# A helical minibinder against an MmcB-related protein

The site on this target, a DNA repair protein MmcB-related protein from Alphaproteobacteria, poses a mixed chemical problem. Its strands expose isoleucine, leucine and histidine side chains, while the adjoining loops carry aspartates. A binder must cover nonpolar surface beside charged groups that are costly to remove from water.

Target sequence: MDTSPAVAAKITAAKITAATARLFHQMGDASLSEFTLKSGRRVDLITLSRDQHICVIEVKSSLADFTSDKKWPEYLEWADRFYFAVADDFPLDRLPDETVCGLIITDGFDAHILREAPIRRLAGQRRSHLIRRLAYAAMMRLSFDQVNP

Starting binder, 72 residues: MRLSRRERRFFDRFFARLFEIAARALQAFDRAYRRSPDRLSARAKRRHEDAIYLYFAVMREIRAAREEVRRL

Predicted complex (target, then binder):
Amino acid sequence: MDTSPAVAAKITAAKITAATARLFHQMGDASLSEFTLKSGRRVDLITLSRDQHICVIEVKSSLADFTSDKKWPEYLEWADRFYFAVADDFPLDRLPDETVCGLIITDGFDAHILREAPIRRLAGQRRSHLIRRLAYAAMMRLSFDQVNP
Amino acid sequence: MRLSRRERRFFDRFFARLFEIAARALQAFDRAYRRSPDRLSARAKRRHEDAIYLYFAVMREIRAAREEVRRL
């Protein structure tokens, strides 16, 4: 019997980001969305593990979104691992290979690491700098909620 | 067809159990992959990829069925 499922609604960047954040949270890692690096670049999601491992994730909601982005290579030096996070219908062969980045795939509800990212160990000074900026950014977001209930 | 409040709670629990079963089936595969991705053969990596896509396909069907029941 032939069953044709209804065409699913397009998965938004917000849904991809949320599913990815939940994935990392379930692994025990903290995350911040829309974090601004010292360079002035804003990453879609950055994570921090208990062992101070740092991941940067760039969300691409469409191929056009990816092909128009000339800035993502800058993020490789700001993370121990770098991933693209995309919906389950994204043409994966258009993304860089396993020597460059990992891949996270989502159906808008759950996310999984399809391909693990290579490690580019952050230097200790850059790592310490990032952690201090992450702590301040996270605390400012929390304190904003406290003074604006 | 209309479902009683008791029947609706039953189906909510039934679908929650299905989600849990599907998730556990994939978790061991994901964990093994993430521990040693470089030691996996090309075939094992493809099987991992296929499992993720199958999981998503199954979850789409389960969610659709749950929504159909909820409209009753």
């Amino acid at each position: 019997m032939d069953t044709s499922p209804a065409v699913a609604a397009k998965i938004t960047a917000a849904k991809i980001t949320a599913a990815t954040a939940r994935l990392f949270h379930q692994m025990g890692d903290a995350s911040l969305s829309e974090f601004t690096l010292k360079s002035g670049r804003r990453v879609d999601l950055i994570t921090l593990s208990r062992d101070q491992h740092i991941c940067v994730i760039e969300v691409k909601s469409s191929l056009a979104d990816f092909t128009s982005d000339k800035k993502w290579p800058e993020y490789l030096e700001w993370a121990d691992r770098f991933y693209f996070a995309v919906a389950d219908d994204f043409p994966l062969d258009r993304l860089p290979d396993e020597t460059v980045c990992g891949l996270i795939i989502t159906d808008g509800f759950d996310a999984h690491i399809l391909r693990e990212a290579p490690i580019r160990r952050l230097a200790g000074q850059r790592r310490s700098h990032l952690i201090r900026r992450l702590a301040y950014a996270a605390m400012m977001r929390l304190s904003f909620d406290q003074v604006n209930p | 067809m209309r479902l009683s409040r008791r029947e609706r709670r039953f189906f909510d629990r039934f679908f929650a159990r299905l989600f849990e079963i599907a998730a556990r089936a994939l978790q061991a595969f994901d964990r093994a992959y993430r521990r040693s991705p470089d030691r996996l053969s090309a075939r094992a990596k493809r099987r991992h990829e296929d499992a993720i896509y199958l999981y998503f396909a199954v979850m789409r069907e389960i969610r659709a069925a749950r929504e159909e029941v909820r409209r009753l």

All structures and effects on binding described here are computed predictions, not laboratory measurements. Each design is made from, and compared with, the best one so far, called the baseline. Replacements are always in the binder.

## Helix 2 along the loops and strands

The first design changes arginine 63 to tryptophan, removing a salt bridge to target Asp107 and a contact with target Phe109. It underperforms the baseline in silico by a wide margin. No reliable binding arrangement emerges, so the lost charge and the bulky indole are only possible causes.

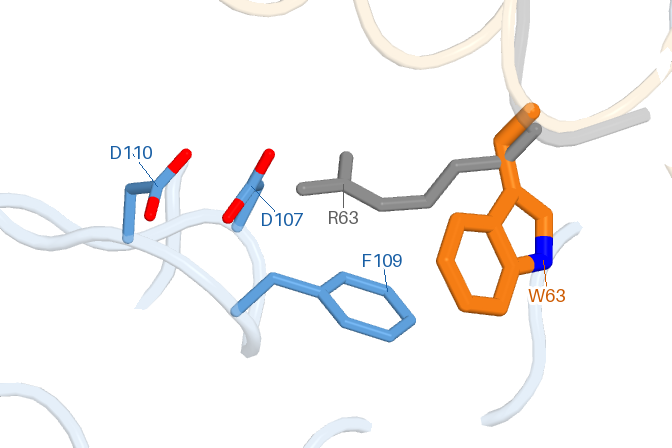
Arginine 63 (gray) to tryptophan (orange), overlaid on the baseline pose, with target Asp107, Phe109 and Asp110 in blue. Dashes in these pictures mark polar contacts in a single prediction; the discussion ignores those that don't recur across predictions.

Replacing histidine 48 with valine alters a residue that only grazes target Ile113 and Leu114. This design also greatly underperforms in silico. The binder cannot be placed with confidence, which such slight contacts do not explain.

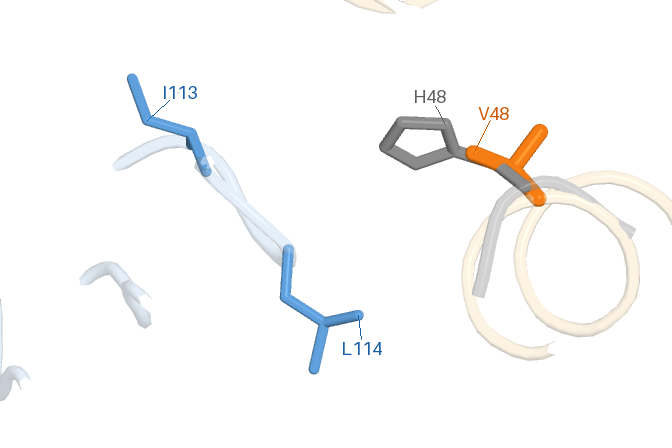
Histidine 48 to valine, overlaid on the baseline pose beside target Ile113 and Leu114.

The next replacement, methionine 59 to arginine, affects a side chain in marginal contact with target Asp107 and Asp110. The design outperforms the baseline in silico and is carried forward. Arg59 lies against target Asp107 and forms a salt bridge with it, so charge pairing probably explains the gain. Elsewhere, binder Asp38 pairs with target Arg81, and binder His48 hydrogen-bonds to the backbone of target Ile113.

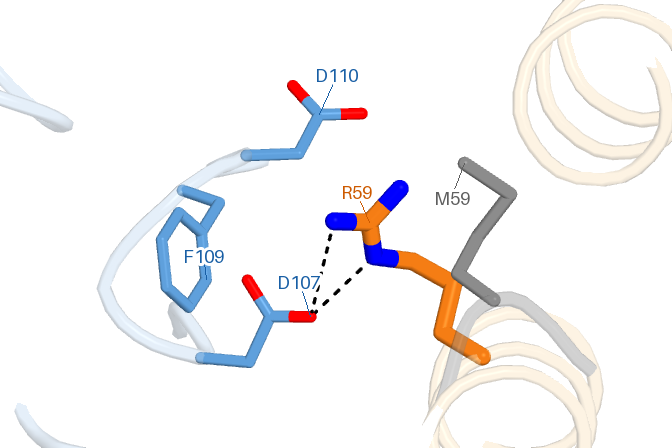
Methionine 59 to arginine, with target Asp107, Phe109 and Asp110.

Arginine 34 to glutamine is combined with arginine 59 to isoleucine. The former arginine brushes target His112, and the latter pairs with target Asp107. In silico, the combination underperforms. Gln34 has no stable partner and Ile59 scarcely reaches the aspartate. The missing salt bridge is a likely cause, although the replacements are not separated.

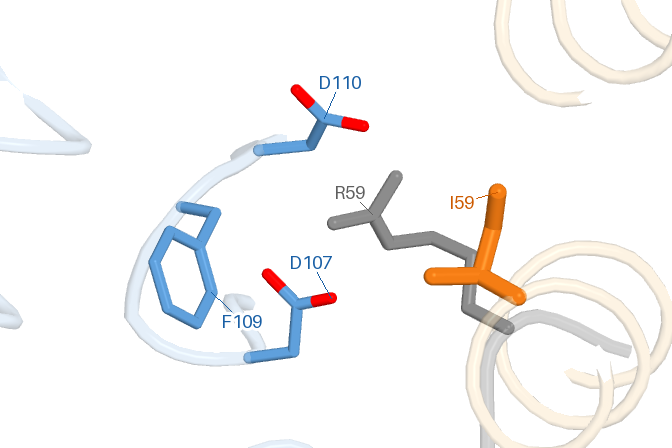
Arginine 59 to isoleucine, with target Asp107, Phe109 and Asp110.

## The central patch and its borders

Isoleucine 52 to phenylalanine comes with phenylalanine 56 to serine. Ile52 covers target Ile105, His112 and Leu114, while Phe56 nestles among target Asp88, Ile105 to Asp107, and Asp110 to His112. The design underperforms severely in silico. No dependable complex is predicted; serine may leave a cavity, the new ring may crowd the strands, or both.

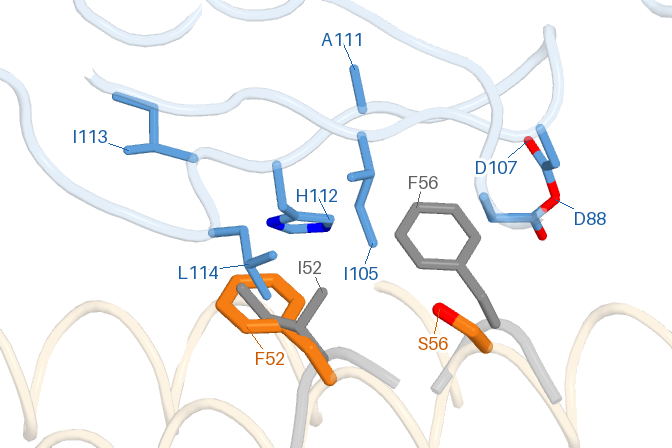
Isoleucine 52 to phenylalanine and phenylalanine 56 to serine, overlaid on the baseline pose near target Ile105, His112 and Leu114.

Tyrosine 53 to lysine replaces a ring resting on target Leu92 and Leu114. The result is roughly level with the baseline in silico and is not retained. Lys53 still contacts target Leu114, suggesting that its aliphatic stem can stand in for the ring.

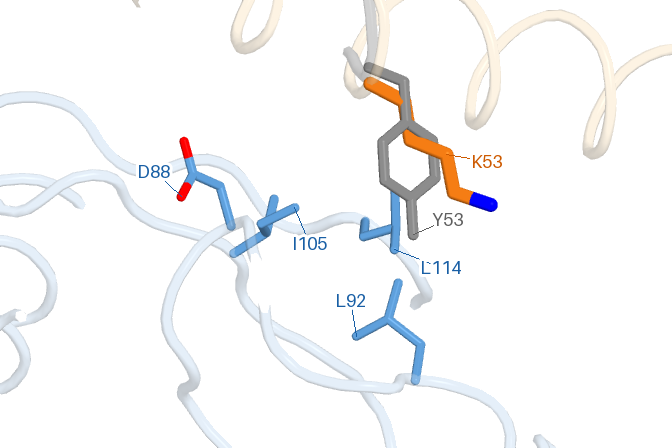
Tyrosine 53 to lysine, with target Asp88, Leu92, Ile105 and Leu114.

Another design pairs leucine 26 to phenylalanine, in helix 1, with phenylalanine 56 to tyrosine. Both original residues touch target His112, Phe56 from within the central patch. Together the replacements underperform in silico. Phe26 keeps the histidine contact, and Tyr56 adds hydrogen bonds to target His112 and the backbone of target Asp110 and Ala111. The binder's Asp38 salt bridge and His48 hydrogen bond disappear, which may offset those gains, but neither replacement can be blamed from this design alone.

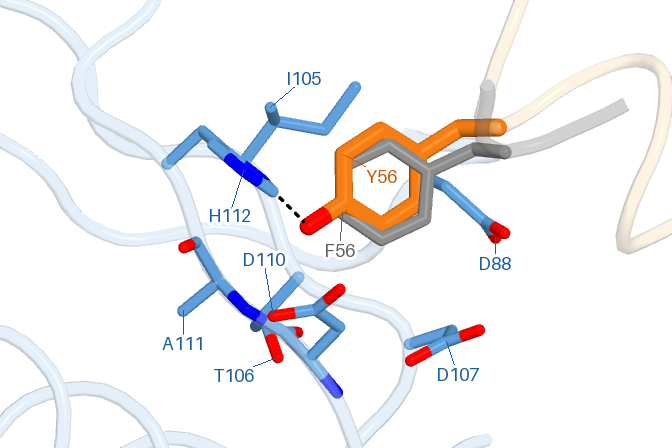
Phenylalanine 56 to tyrosine, with target residues including Asp110, Ala111 and His112.

Leucine 26 to glutamine puts a polar side chain where leucine meets target His112. Performance in silico is essentially unchanged, and the baseline stays. Gln26 preserves the contact and binder Asp30 gains a hydrogen bond to the same histidine, so position 26 apparently need not be hydrophobic.

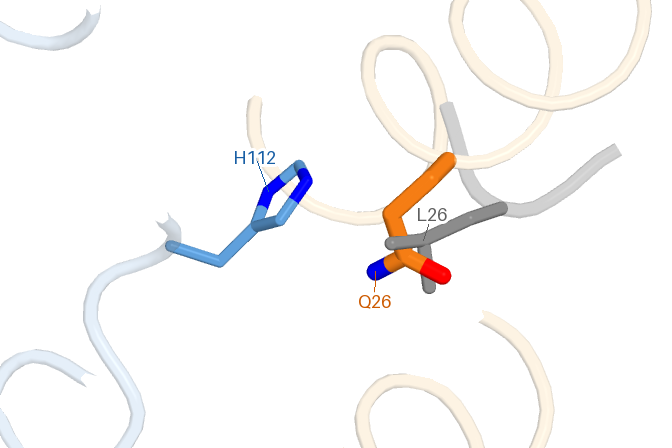
Leucine 26 to glutamine, with target His112.

Aspartate 38 to threonine, in the binder's loop, accompanies arginine 59 to methionine. The original residues form salt bridges with target Arg81 and Asp107, respectively. This pair underperforms the baseline in silico. Thr38 makes no lasting contact and Met59 only skims the aspartate. The earlier gain from Arg59 suggests that reversing it accounts for at least part of the decline.

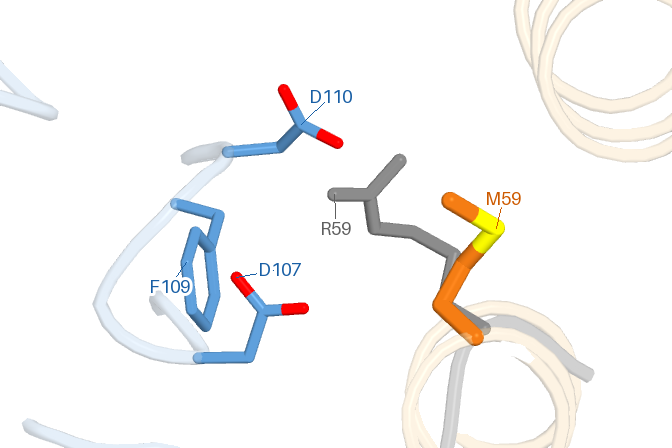
Arginine 59 to methionine, with target Asp107, Phe109 and Asp110.

Aspartate 30 to glutamine is made alongside tyrosine 53 to leucine. Asp30 has no consistent partner in the baseline, whereas Tyr53 meets target Leu92 and Leu114. In silico this design outperforms the baseline, and both replacements are kept. Gln30 lightly contacts target His112, and Leu53 sits against target Leu114. Leucine may suit that nonpolar surface, and removing a negative charge may help near an acidic site, but the credit cannot be divided.

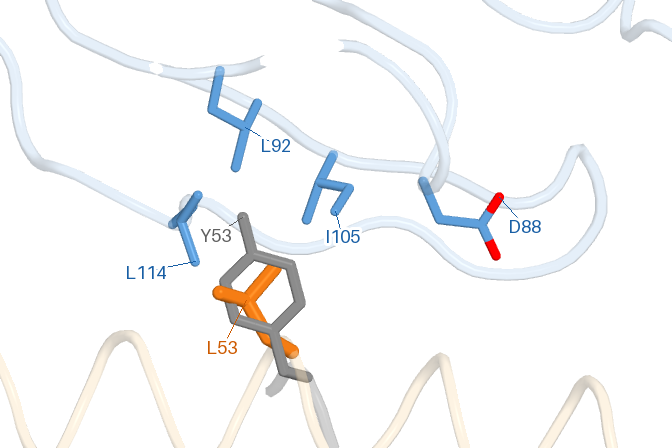
Tyrosine 53 to leucine, with target Asp88, Leu92, Ile105 and Leu114.

## Side chains facing the aspartates

Tyrosine 55 to methionine removes a side chain that hydrogen-bonds to target Asp110 and leans on both it and target His112. The design underperforms in silico. Met55 finds no steady contact, the binder shifts, and binder Phe56 loses touch with target Asp110 and Ala111. The tyrosine's ring and hydroxyl plausibly hold the helix in register.

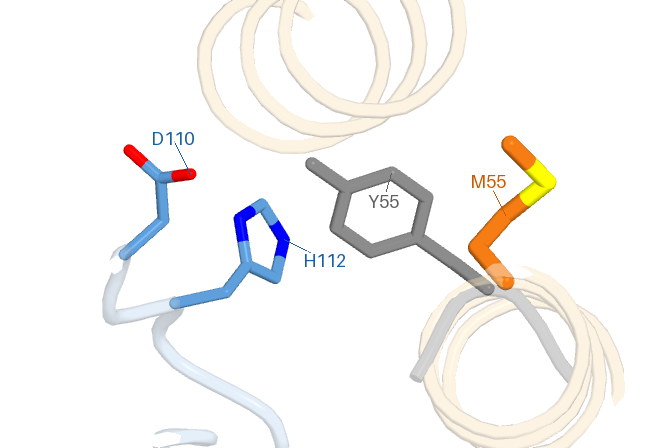
Tyrosine 55 to methionine, with target Asp110 and His112.

Glutamate 49 to isoleucine is coupled with arginine 60 to phenylalanine. Glu49 lies against target Leu114, and Arg60 forms a salt bridge with target Asp88. The resulting binder underperforms heavily in silico. Ile49 retains the leucine contact, but Phe60 has no stable partner, and binder Arg34 approaches the like-charged target Arg81. Loss of the salt bridge is a plausible cause, though not an isolated one.

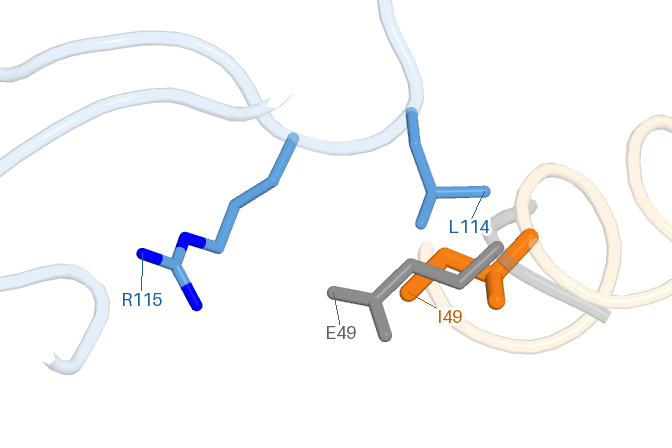
Glutamate 49 to isoleucine, with target Leu114 and Arg115.

Arginine 59 to tyrosine exchanges a salt-bridge partner of target Asp107 for a neutral ring. By a large margin, the design underperforms in silico. Tyr59 hardly reaches the aspartate, and the binder also loses packing between its Arg63 and target Asp107, and between its Phe56 and target Ala111. Taken with the methionine and isoleucine designs, this suggests that position 59 benefits from positive charge.

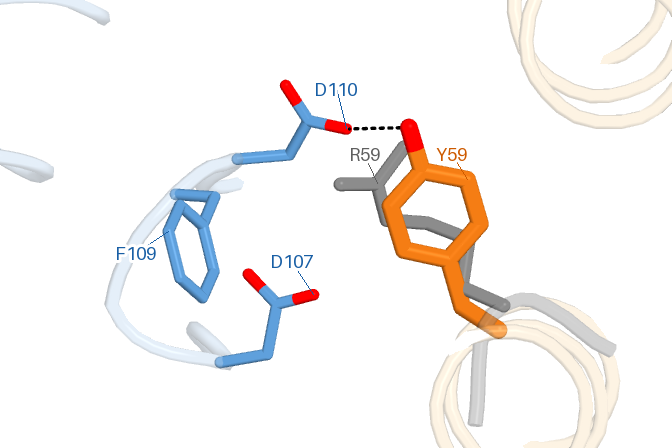
Arginine 59 to tyrosine, with target Asp107, Phe109 and Asp110.

Arginine 63 to tyrosine makes the same exchange one helical turn along, where arginine also pairs with target Asp107. The design about matches the baseline in silico and is not adopted. Tyr63 rests on target Phe109, and this aromatic contact may compensate for the salt bridge. Tryptophan may have fared differently because it is larger, or because binder Arg59 was not yet present to engage the aspartate.

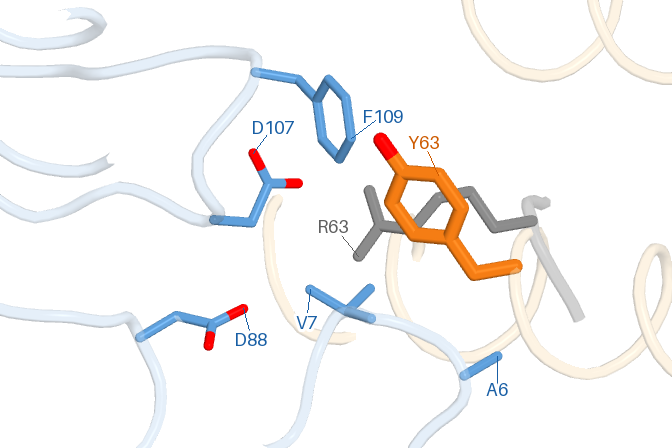
Arginine 63 to tyrosine, with target residues including Asp88, Asp107 and Phe109.

Phenylalanine 56 to tyrosine is now made alone, at the ring lying between target Ile105, His112 and the acidic loops. It outperforms the baseline in silico and is carried forward. Tyr56 keeps most of the packing while hydrogen-bonding to target His112 and the backbone of target Asp110 and Ala111, probably satisfying polar groups that phenylalanine merely covers. The earlier decline with this tyrosine may therefore reflect binder Phe26, although the baseline has also changed at positions 30 and 53.

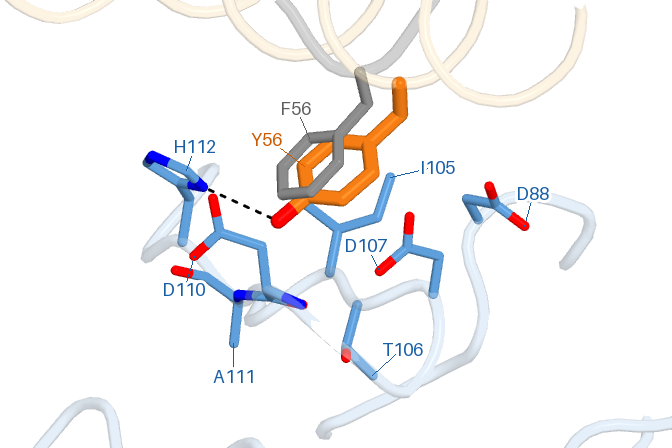
Phenylalanine 56 to tyrosine, with target residues including Ile105, Asp110, Ala111 and His112.

Tyrosine 56 to phenylalanine is combined with arginine 63 to lysine. Tyr56 makes the hydrogen bonds just described, and Arg63 now bridges target Asp88 and Asp107. The combination underperforms in silico. Phe56 fills the site without those hydrogen bonds, and Lys63 pairs only with target Asp107. The missing hydroxyl likely contributes, leaving lysine's own effect uncertain.

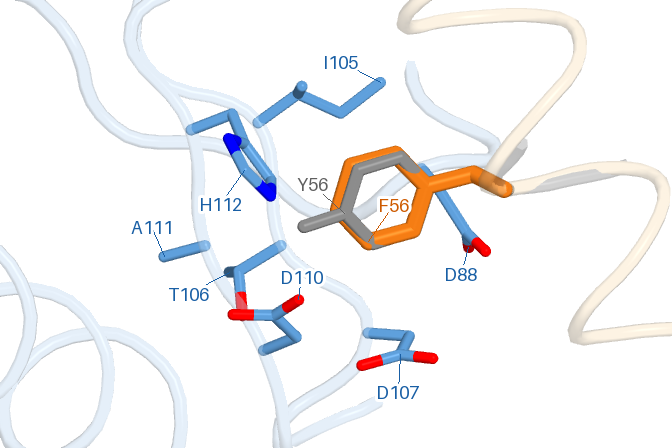
Tyrosine 56 to phenylalanine, with target residues including Asp110, Ala111 and His112.

## The whole interface

The best design carries aspartate 30 to glutamine, tyrosine 53 to leucine, phenylalanine 56 to tyrosine and methionine 59 to arginine. It far outperforms the starting binder in silico, and its interface is predicted with confidence.

Final sequence: MRLSRRERRFFDRFFARLFEIAARALQAFQRAYRRSPDRLSARAKRRHEDAILLYYAVRREIRAAREEVRRL

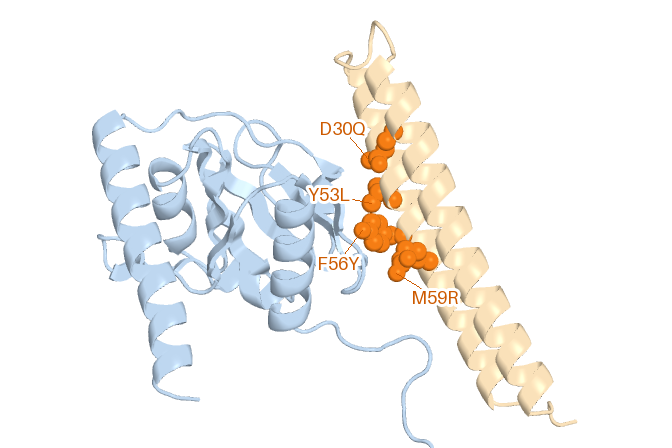
The final complex, with the target pale blue, the binder pale orange and side chains that differ from the start as orange spheres.

The predictions favor an interface carried by binder helix 2. At its center, Tyr56 combines ring packing with hydrogen bonds, while Tyr55 engages target Asp110 and His112. Aliphatic residues at binder positions 52 and 53 cover target Leu114, and arginines at 59, 60 and 63 complement target Asp107 and Asp88. The binder appears to tolerate glutamine at 26, lysine at 53 and tyrosine at 63.

The predictions disfavor uncharged residues at binder position 59, methionine at 55, valine at 48 and tryptophan at 63. Phenylalanine at 26, 52 or 60 and serine at 56 also warrant caution, although each appears only alongside another replacement.